# Designing a Minibinder Against a Bacterial Ubiquitin-Like Domain

The target is a ubiquitin-like domain-containing protein from Eubacteriales, and the sequence below may be only one domain of it. Every structure and every outcome described here is a model's prediction, not a laboratory result.

Target sequence: METKLLITLDIASISQSFEVLVPDFLKVKELIPLFVKIAEELSGKMYQSSGTEFLCSCAENTLLDANSTLGEYHIKNGDRFILL

The site combines strand edges with the loops around them. Ile14, Leu63, Ile82, Leu84, Phe54 and Met46 offer greasy surface. Ser13, Ser15, Gln16, Tyr47, Gln48, Ser50 and Thr52 add polar groups, and exposed backbone offers hydrogen bonds.

The binder is a 93-residue minibinder.

Starting design: MDDGEILEVIEGESDGFRYRGEKRENAILIAVEFESEAVSNRIRLRYDKAEKRWDLEGYEAELKIESEDKELIREAGIRRQREFRAFFRRVVQ

This is the structural model for those sequences.
């Protein structure tokens, strides 16, 4: 059974937030492209990717390591992340 | 252990984007502010050289206009991302 987490994703460049469901087993380097796509689609194409985004966890107050999974950070439902 | 003495400072302002990067003995400190008619945000980051980890020390963001004015928000976001990426690359390289 896949574990999915409901998180809040803040898109820093356009000052908007979205709630998204994400699997906890993907590495951050795999999650970032998904979050970019979500940001583009849910914002109505207001977001345009720079190709060098970073993902920050507000609960951990850190930029997430590209080779780690969300499960490794003990992420909980409702946690807030920032796409930089 | 503290961040140590400042070894190099990279700072400036361009088109509503204000930034300061301090390369220190033990850390890299980043503070950026972006202000436009559509959005504003402030971000502070700290890199710990010993732990090789970036910490988020501050984040504020505000949408200053109605979300229906999508073109203004999009243009602000593109400008902010361009400036942030250019600055970030200078500081971490």
């Amino acid at each position: 059974m896949e574990t999915k987490l409901l998180i809040t994703l803040d898109i820093a460049s356009i000052s908007q937030s979205f709630e998204v469901l994400v699997p906890d087993f993907l590495k951050v380097k795999e999650l970032i492209p998904l979050f970019v796509k979500i940001a583009e689609e849910l914002s109505g194409k207001m977001y345009q990717s720079s190709g060098t985004e970073f993902l920050c966890s507000c609960a951990e107050n850190t930029l997430l390591d590209a080779n780690s999974t969300l499960g490794e950070y003990h992420i909980k439902n409702g946690d807030r992340f920032i796409l930089l | 252990m503290d961040d140590g003495e400042i070894l190099e400072v990279i700072e400036g302002e361009s088109d509503g984007f204000r930034y300061r990067g301090e390369k220190r003995e033990n850390a890299i400190l980043i503070a950026v502010e972006f202000e436009s008619e559509a959005v504003s945000n402030r971000i502070r980051l700290r890199y710990d050289k010993a732990e090789k980890r970036w910490d988020l020390e501050g984040y504020e963001a505000e949408l200053k206009i109605e979300s229906e004015d999508k073109e203004l928000i999009r243009e602000a976001g593109i400008r902010r991302q361009r400036e942030f990426r250019a600055f970030f690359r200078r500081v971490v390289q």

In its modelled pose, binder strand 5 pairs with the target around Asn61 to Leu63, strand 4 runs near Ala12 to Ser15, and helix 1 lies across Met46, Gln48, Thr52 and Phe54. Each candidate below is compared with the incumbent, the best design so far.

## Tryptophan 54 to tyrosine, serine 67 to histidine

Is complex formation with the target favoured or disfavoured by changing tryptophan 54 to tyrosine and serine 67 to histidine?

Disfavoured, by the prediction, and plainly so; the incumbent stays. On strand 5, Tyr54 keeps the contacts Trp54 had: backbone hydrogen bonds to the target's Thr62 and Leu63, and packing on Leu63. In a loop, His67 loses Ser67's faint touch on Gln16 and Met46. Tyrosine's smaller ring may cover Leu63 less well, but the pair was not separated.

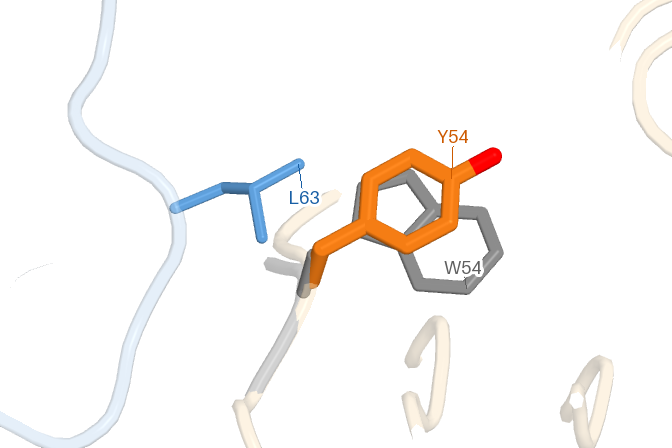
Tryptophan 54 (gray) becomes tyrosine (orange) beside the target's Leu63 (blue). Here and below, any dashes link polar atoms that lie close in one sampled model; a bond that most other predictions lack is treated as absent in the text.

## Leucine 56 to aspartate, leucine 63 to glutamine, phenylalanine 88 to asparagine

How would you describe the impact of leucine 56 to aspartate, leucine 63 to glutamine and phenylalanine 88 to asparagine on binding?

Negative, most likely, and by a large margin: the model no longer places the binder with confidence. The incumbent is kept. Leu56, on strand 5, had packed on the target's Asn61 and paired with its backbone; Phe88, on the helix, had packed on Phe54; Leu63 made only light contact. Putting a charge at 56 and losing an aromatic ring at 88 are both plausible causes, though the trio can't be untangled.

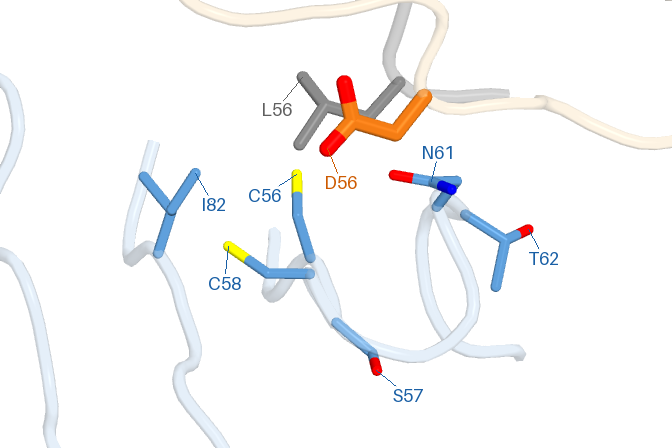
Leucine 56 to aspartate, laid onto the earlier design's pose, near the target's Cys56, Ser57, Cys58, Asn61, Thr62 and Ile82.

## Aspartate 55 to asparagine, phenylalanine 88 to tryptophan

Does changing aspartate 55 to asparagine and phenylalanine 88 to tryptophan confer improved recognition of the target?

Yes, recognition is predicted to improve, and this candidate becomes the incumbent. On the helix, Phe88 packed on the target's Phe54; Trp88 does so too and also reaches Leu63. On strand 5, residue 55 grazes Asn61 and Thr62 before and after. The larger aromatic surface at 88 probably helps, but asparagine 55 arrived with it and may share the credit.

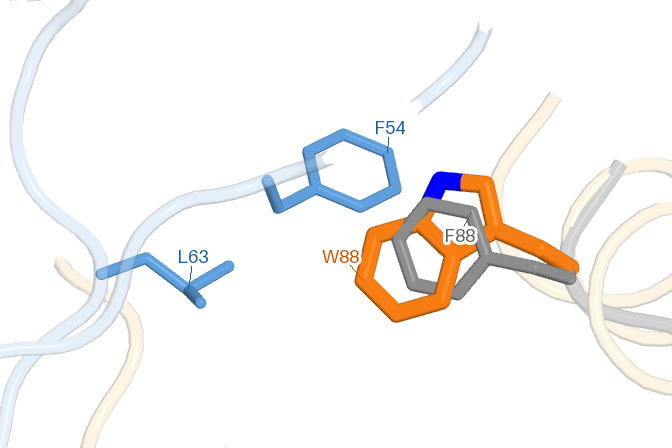
Phenylalanine 88 to tryptophan, with the target's Phe54 and Leu63.

## Tryptophan 54 to leucine, leucine 56 to histidine, tryptophan 88 to phenylalanine

Is complex formation favoured or disfavoured by tryptophan 54 to leucine, leucine 56 to histidine and tryptophan 88 to phenylalanine?

Strongly disfavoured, the model suggests, with no reliable placement of the binder; the incumbent stands. Phe88 merely restores the starting residue, which had a credible pose, so it is unlikely to explain the collapse alone. Suspicion falls on strand 5, where Trp54 packed on the target's Leu63 and Leu56 on Asn61. Leucine lacks tryptophan's aromatic bulk, and histidine is more polar than leucine.

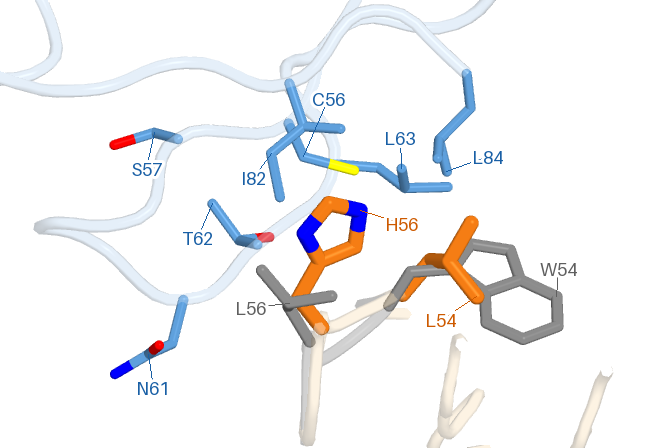
Leucine 56 to histidine and tryptophan 54 to leucine, laid onto the earlier design's pose, near the target's Cys56, Ser57, Asn61, Thr62, Leu63, Ile82 and Leu84.

## Glutamate 62 to aspartate, arginine 74 to tyrosine

How would you describe the impact of glutamate 62 to aspartate and arginine 74 to tyrosine on binding?

Negative, most likely, and heavily so; the incumbent remains. Yet Tyr74, on the helix, gains partners. Arg74 packed on the target's Met46 and hydrogen-bonded to Gln48, while Tyr74 packs on Ile14, Gln16, Leu42 and Ser43 and bonds to Leu42's backbone. Meanwhile, residue 62 on strand 5 loses its backbone bond to Ser15, and Val39 and Ile73 both lose Ile14. The bulky ring may displace better-fitting neighbours.

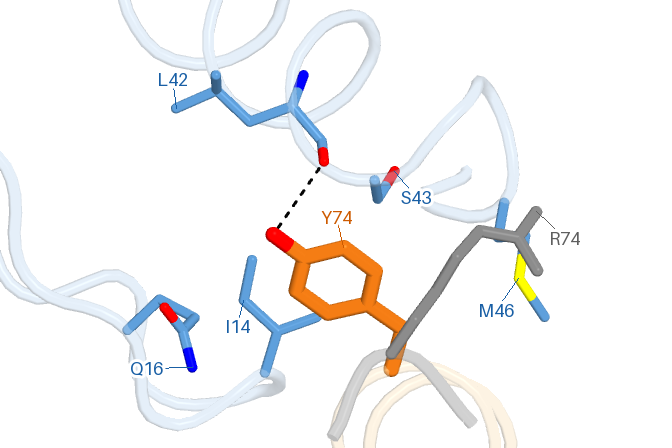
Arginine 74 to tyrosine, with the old binder laid onto the new pose, near the target's Ile14, Gln16, Leu42, Ser43 and Met46.

## Lysine 70 to leucine, arginine 80 to histidine

Does the pair lysine 70 to leucine and arginine 80 to histidine confer improved recognition of the target?

No; predicted recognition is essentially unaffected, so the incumbent holds its place. Both positions lie on the helix, and both keep their partners: residue 70 still packs on the target's Met46, and residue 80 on Ser13. Nearby, the binder's Gln81 picks up contacts with Tyr47 and Gln48, with no visible benefit. Neither position seems to depend on a positive charge.

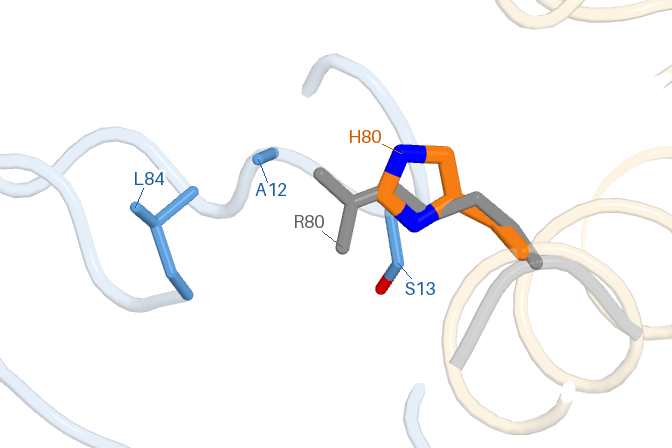
Arginine 80 to histidine, near the target's Ala12, Ser13 and Leu84.

## Leucine 45 to glutamine, leucine 56 to lysine, alanine 76 to glycine

Is complex formation favoured or disfavoured by leucine 45 to glutamine, leucine 56 to lysine and alanine 76 to glycine?

Disfavoured, by a wide predicted margin, and the pose is lost; the incumbent carries on. Leu45 on strand 4 and Ala76 on the helix had only slight contact with the target's Leu84 and Ser13. Leu56 was more engaged, packing on Asn61 and pairing with its backbone. A charged lysine there is the likeliest culprit, though glycine could also loosen the helix.

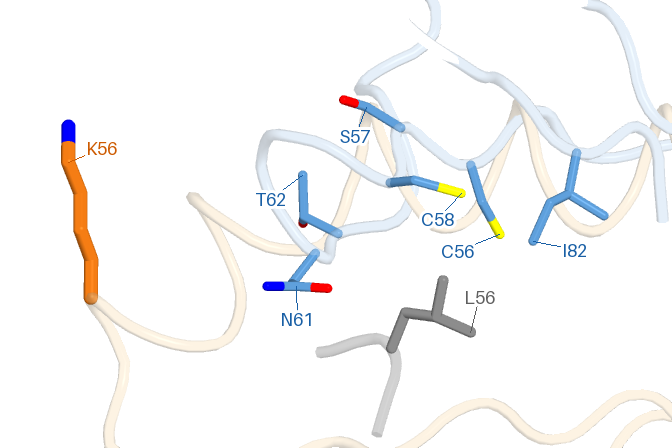
Leucine 56 to lysine, laid onto the earlier design's pose, near the target's Cys56, Ser57, Cys58, Asn61, Thr62 and Ile82.

## Serine 67 to proline, arginine 80 to glutamate, arginine 85 to lysine

How would you describe the impact of serine 67 to proline, arginine 80 to glutamate and arginine 85 to lysine on binding?

Positive, most likely, and this candidate is the new incumbent. The contacts don't say why. On the helix, Glu80 still packs on the target's Ser13 and Lys85 on Thr52, while Pro67, in its loop, merely grazes Met46. Gln81 gains Tyr47 and Gln48, but it did the same beside leucine 70 and histidine 80 without any predicted gain.

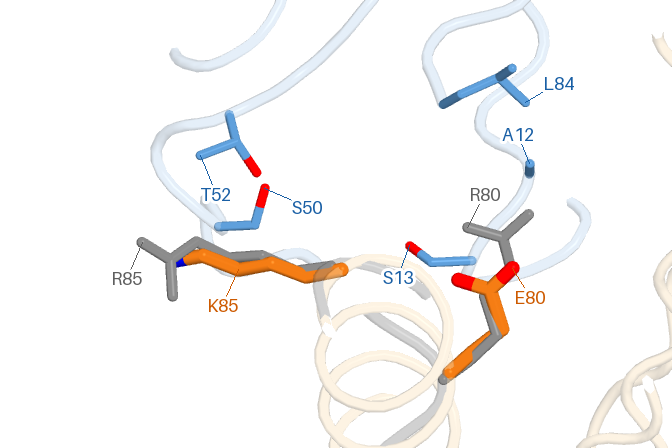
Arginine 85 to lysine and arginine 80 to glutamate, near the target's Ala12, Ser13, Ser50, Thr52 and Leu84.

## Leucine 56 to glutamate, arginine 74 to lysine, alanine 76 to methionine

Does the set leucine 56 to glutamate, arginine 74 to lysine and alanine 76 to methionine confer improved recognition of the target?

No, recognition is predicted to worsen greatly, again without a trustworthy pose. The incumbent is unchanged. Lys74 keeps the positive charge of Arg74, which packed on the target's Met46, and Ala76 had only brushed Ser13. Glutamate replaces the greasy side chain that packed on Asn61, so a charge at 56 is again the leading suspect, not a proven cause.

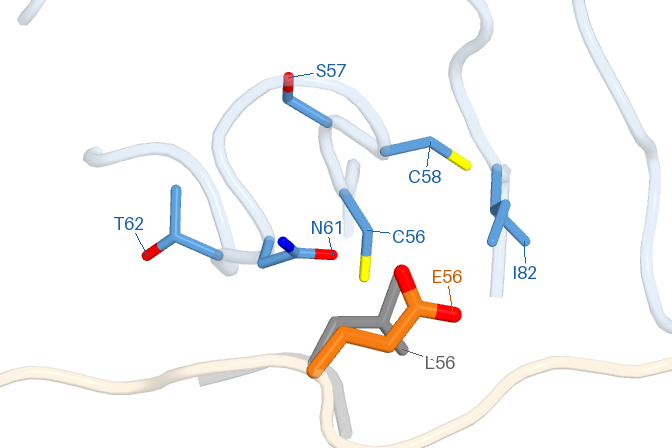
Leucine 56 to glutamate, laid onto the earlier design's pose, near the target's Cys56, Ser57, Cys58, Asn61, Thr62 and Ile82.

## Glutamate 11 to glutamine, alanine 50 to lysine, proline 67 to asparagine

Is complex formation favoured or disfavoured by glutamate 11 to glutamine, alanine 50 to lysine and proline 67 to asparagine?

Favoured, according to the model, and the candidate becomes the incumbent. Residues 11, on strand 1, and 50, in a loop, don't touch the target before or after. In the other loop, Pro67 only skimmed Met46, whereas Asn67 hydrogen-bonds to Gln16. That polar match may contribute, but the two distant substitutions can't be ruled out as helpers.

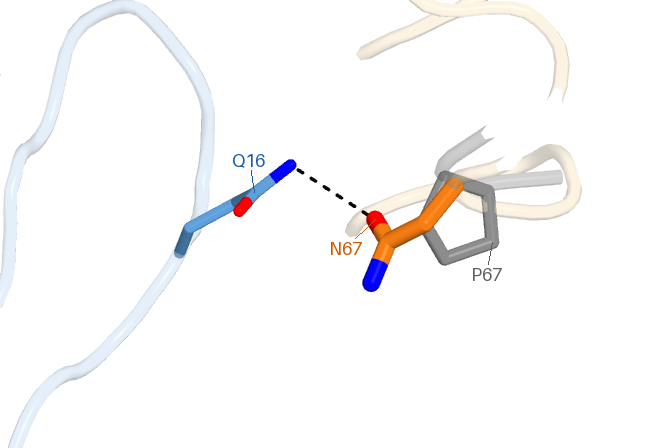
Proline 67 to asparagine, beside the target's Gln16.

## Leucine 56 to serine, leucine 63 to glutamine, glutamate 80 to serine

How would you describe the impact of leucine 56 to serine, leucine 63 to glutamine and glutamate 80 to serine on binding?

Negative, most likely, and severely: confidence in the pose disappears, and the incumbent stays. In the incumbent, Leu56 packs on the target's Cys58 and Asn61, Leu63 lightly touches Ile14, Ser15 and Gln16, and Glu80 packs on Ser13. Serine carries no charge, so if position 56 is to blame, lost greasy bulk may be enough to do the harm.

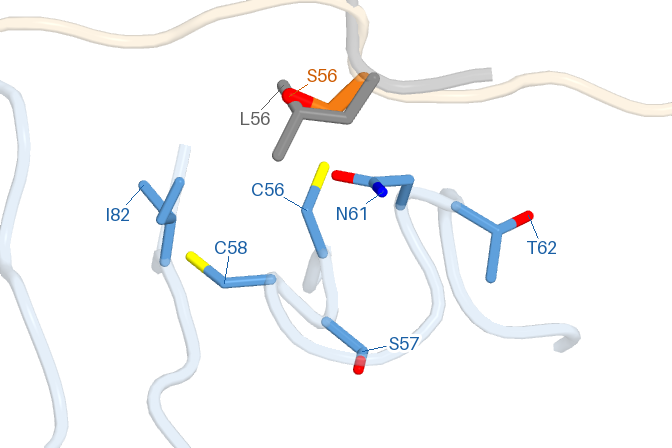
Leucine 56 to serine, laid onto the earlier design's pose, near the target's Cys56, Ser57, Cys58, Asn61, Thr62 and Ile82.

## Glutamate 62 to lysine, leucine 63 to glutamine

Does the pair glutamate 62 to lysine and leucine 63 to glutamine confer improved recognition of the target?

No; recognition is predicted to stay about level, and the incumbent is retained. Lys62 keeps the strand 5 backbone hydrogen bond to the target's Ser15, which doesn't rely on the side chain's charge. Gln63 trades light contacts for a hydrogen bond to Gln16. Glutamine 63, present in two of the collapsed designs, therefore looks tolerable in itself.

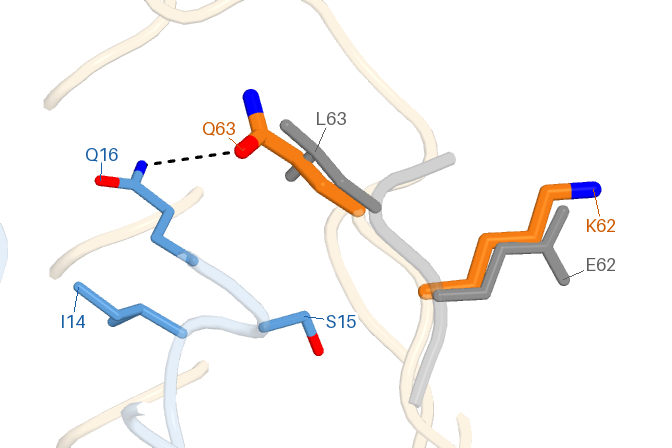
Leucine 63 to glutamine and glutamate 62 to lysine, near the target's Ile14, Ser15 and Gln16.

## Asparagine 41 to threonine, isoleucine 78 to valine

Is complex formation favoured or disfavoured by asparagine 41 to threonine and isoleucine 78 to valine?

Strongly disfavoured, in the model's view; the incumbent stays put. On strand 4, Asn41's side chain hydrogen-bonds to the backbone of the target's Ala12, and Thr41 barely reaches that residue. Nearby, Val39 and Ser40 lose contacts with Ser15, and Trp54 loses a backbone bond to Leu63. Val78, on the helix, still packs on Gln48. Threonine's shorter side chain may cost the Ala12 bond, though valine's part is untested.

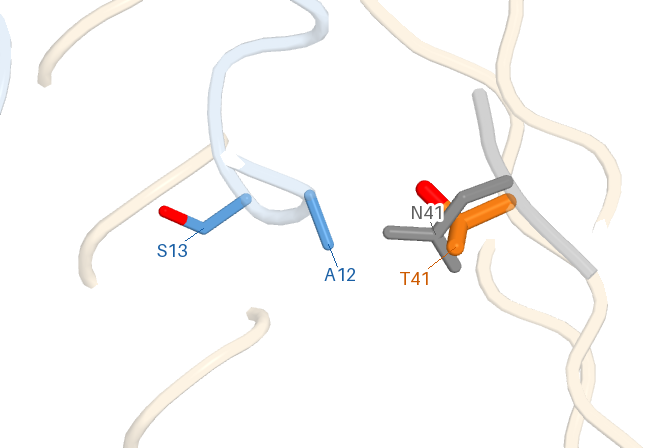
Asparagine 41 to threonine, near the target's Ala12 and Ser13.

## Arginine 53 to phenylalanine, alanine 61 to isoleucine, lysine 85 to leucine

How would you describe the impact of arginine 53 to phenylalanine, alanine 61 to isoleucine and lysine 85 to leucine on binding?

Negative, most likely, with a large predicted drop, so the incumbent is kept. Arg53, on strand 5, had bonded to the backbone of the target's Glu60, and Lys85, on the helix, to the backbones of Thr52 and Leu84. The greasy replacements can't make such side-chain bonds. Ile61 touches more than Ala61 did, adding Asp10 and Ala12 to Ser15, but that doesn't rescue the set.

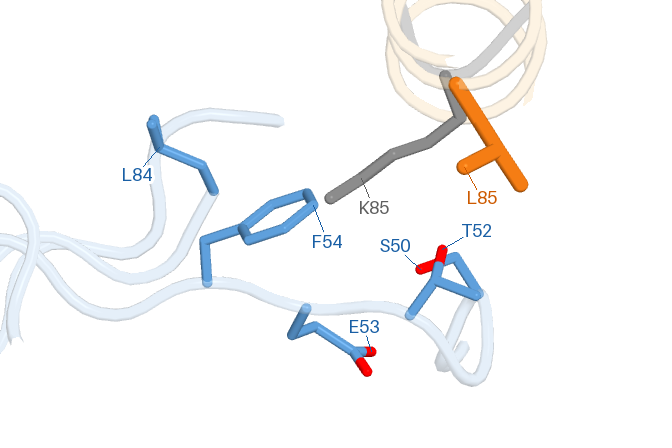
Lysine 85 to leucine, near the target's Ser50, Thr52, Glu53, Phe54 and Leu84.

## Leucine 56 to serine, alanine 61 to asparagine, glutamine 81 to asparagine

Does the set leucine 56 to serine, alanine 61 to asparagine and glutamine 81 to asparagine confer improved recognition of the target?

No, recognition is predicted to worsen drastically, and no dependable pose survives. The incumbent stays. Gln81, on the helix, had packed on the target's Ser13 and Tyr47 and hydrogen-bonded to Tyr47, Gln48 and Ser50; asparagine is shorter and may not span them. Serine 56 again removes greasy bulk, so the blame can't be assigned.

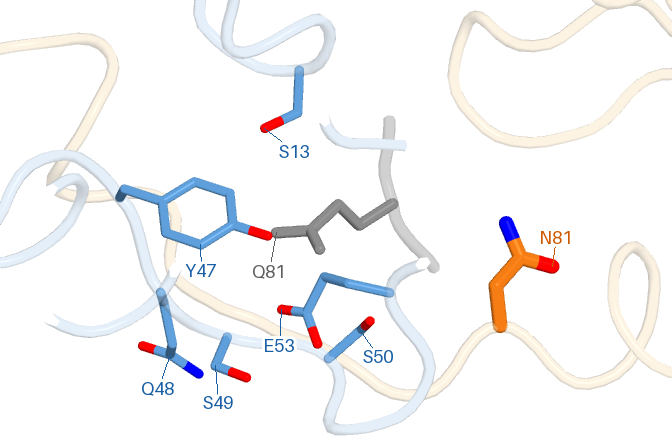
Glutamine 81 to asparagine, laid onto the earlier design's pose, near the target's Ser13, Tyr47, Gln48, Ser49, Ser50 and Glu53.

## Asparagine 55 to alanine, lysine 85 to serine

Is complex formation favoured or disfavoured by asparagine 55 to alanine and lysine 85 to serine?

Disfavoured, the prediction says, by a plain margin, and the incumbent remains. Residue 55 still only grazes the target's Asn61 and Thr62. Ser85 keeps a hydrogen bond to Thr52 but loses Lys85's bonds to the backbones of Thr52 and Leu84, perhaps because it is so much shorter. Arg53's bond to Glu60 and Gln81's bonds to Ser50 vanish too.

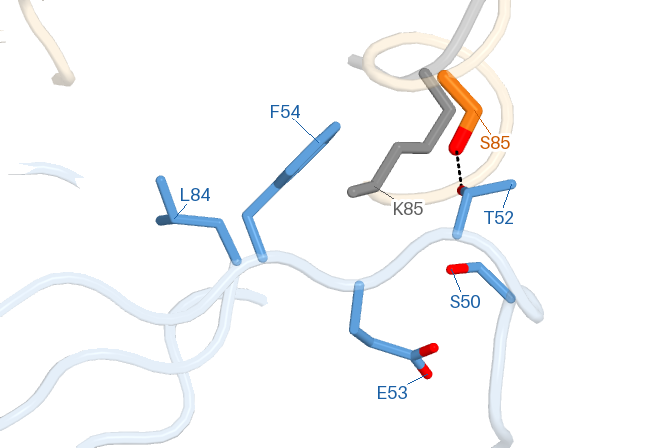
Lysine 85 to serine, near the target's Ser50, Thr52, Glu53, Phe54 and Leu84.

## Glutamate 62 to glutamine, arginine 74 to tyrosine, lysine 85 to alanine

How would you describe the impact of glutamate 62 to glutamine, arginine 74 to tyrosine and lysine 85 to alanine on binding?

Negative, most likely, and strongly so; the incumbent is not replaced. Tyr74 again gathers contacts, packing on the target's Ile14, Gln16, Ser43 and Met46, while Val39, Ser40 and residue 62 lose theirs with Ser15. Ala85 can't make Lys85's hydrogen bonds. As before, a bulky ring at 74 may disturb the strands' fit, but alanine 85 could be equally costly.

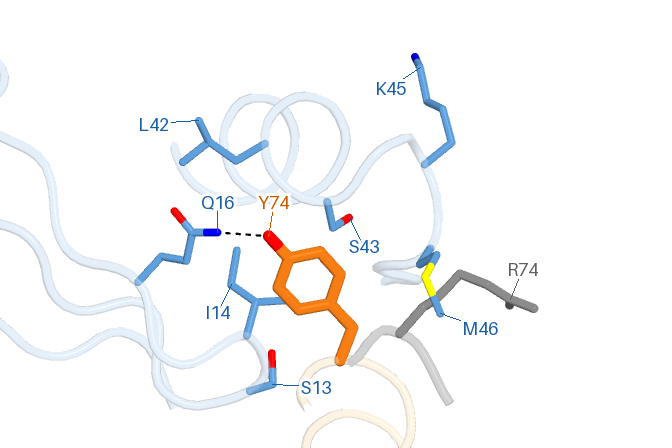
Arginine 74 to tyrosine, near the target's Ser13, Ile14, Gln16, Leu42, Ser43, Lys45 and Met46.

## The design that remains

The overall best is the candidate that brought in glutamine 11, lysine 50 and asparagine 67, on top of asparagine 55, tryptophan 88, glutamate 80 and lysine 85. It is predicted to be far better than the starting design, with a confident modelled interface.

Final design: MDDGEILEVIQGESDGFRYRGEKRENAILIAVEFESEAVSNRIRLRYDKKEKRWNLEGYEAELKIENEDKELIREAGIREQREFKAFWRRVVQ

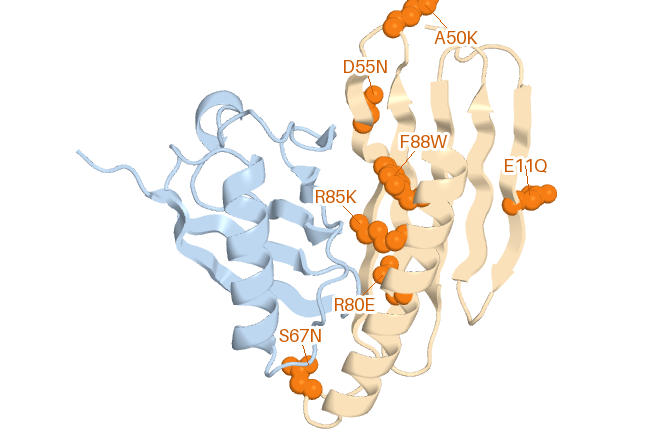
The whole final complex, with the target in pale blue, the binder in pale orange, and side chains that differ from the start as orange spheres.

## What this target wants from a binder

The predictions favor a greasy, well-paired strand 5. Leucine suits position 56: every design with a charged or polar residue there lost its pose, though always alongside other substitutions. Tryptophan suits 54, against the target's Leu63, and a broad aromatic suits 88, against Phe54, where tryptophan came out ahead of phenylalanine in company with asparagine 55.

Around that core, they favor side chains able to reach the target's backbone: asparagine at 41 for Ala12, arginine at 53 for Glu60, and lysine at 85 for Thr52 and Leu84. Leucine, serine and alanine at 85 all appeared in weaker predicted designs. Glutamine at 81 and asparagine at 67 suit the polar stretch from Tyr47 to Ser50 and Gln16, respectively.

Some positions look forgiving. Position 80 accepts arginine, histidine or glutamate, 70 accepts lysine or leucine, and 63 accepts leucine or glutamine. At 62, the backbone bond to Ser15 seems to matter more than the side chain's charge.

What to avoid is polarity at 56, tyrosine at 74, and short or greasy replacements for the hydrogen-bonding side chains at 41, 53 and 85. Most of these warnings come from combined substitutions, so they are best tested one at a time. Tyrosine 74 also carries a broader lesson: extra contacts at one position don't guarantee a better predicted complex if its neighbours lose theirs.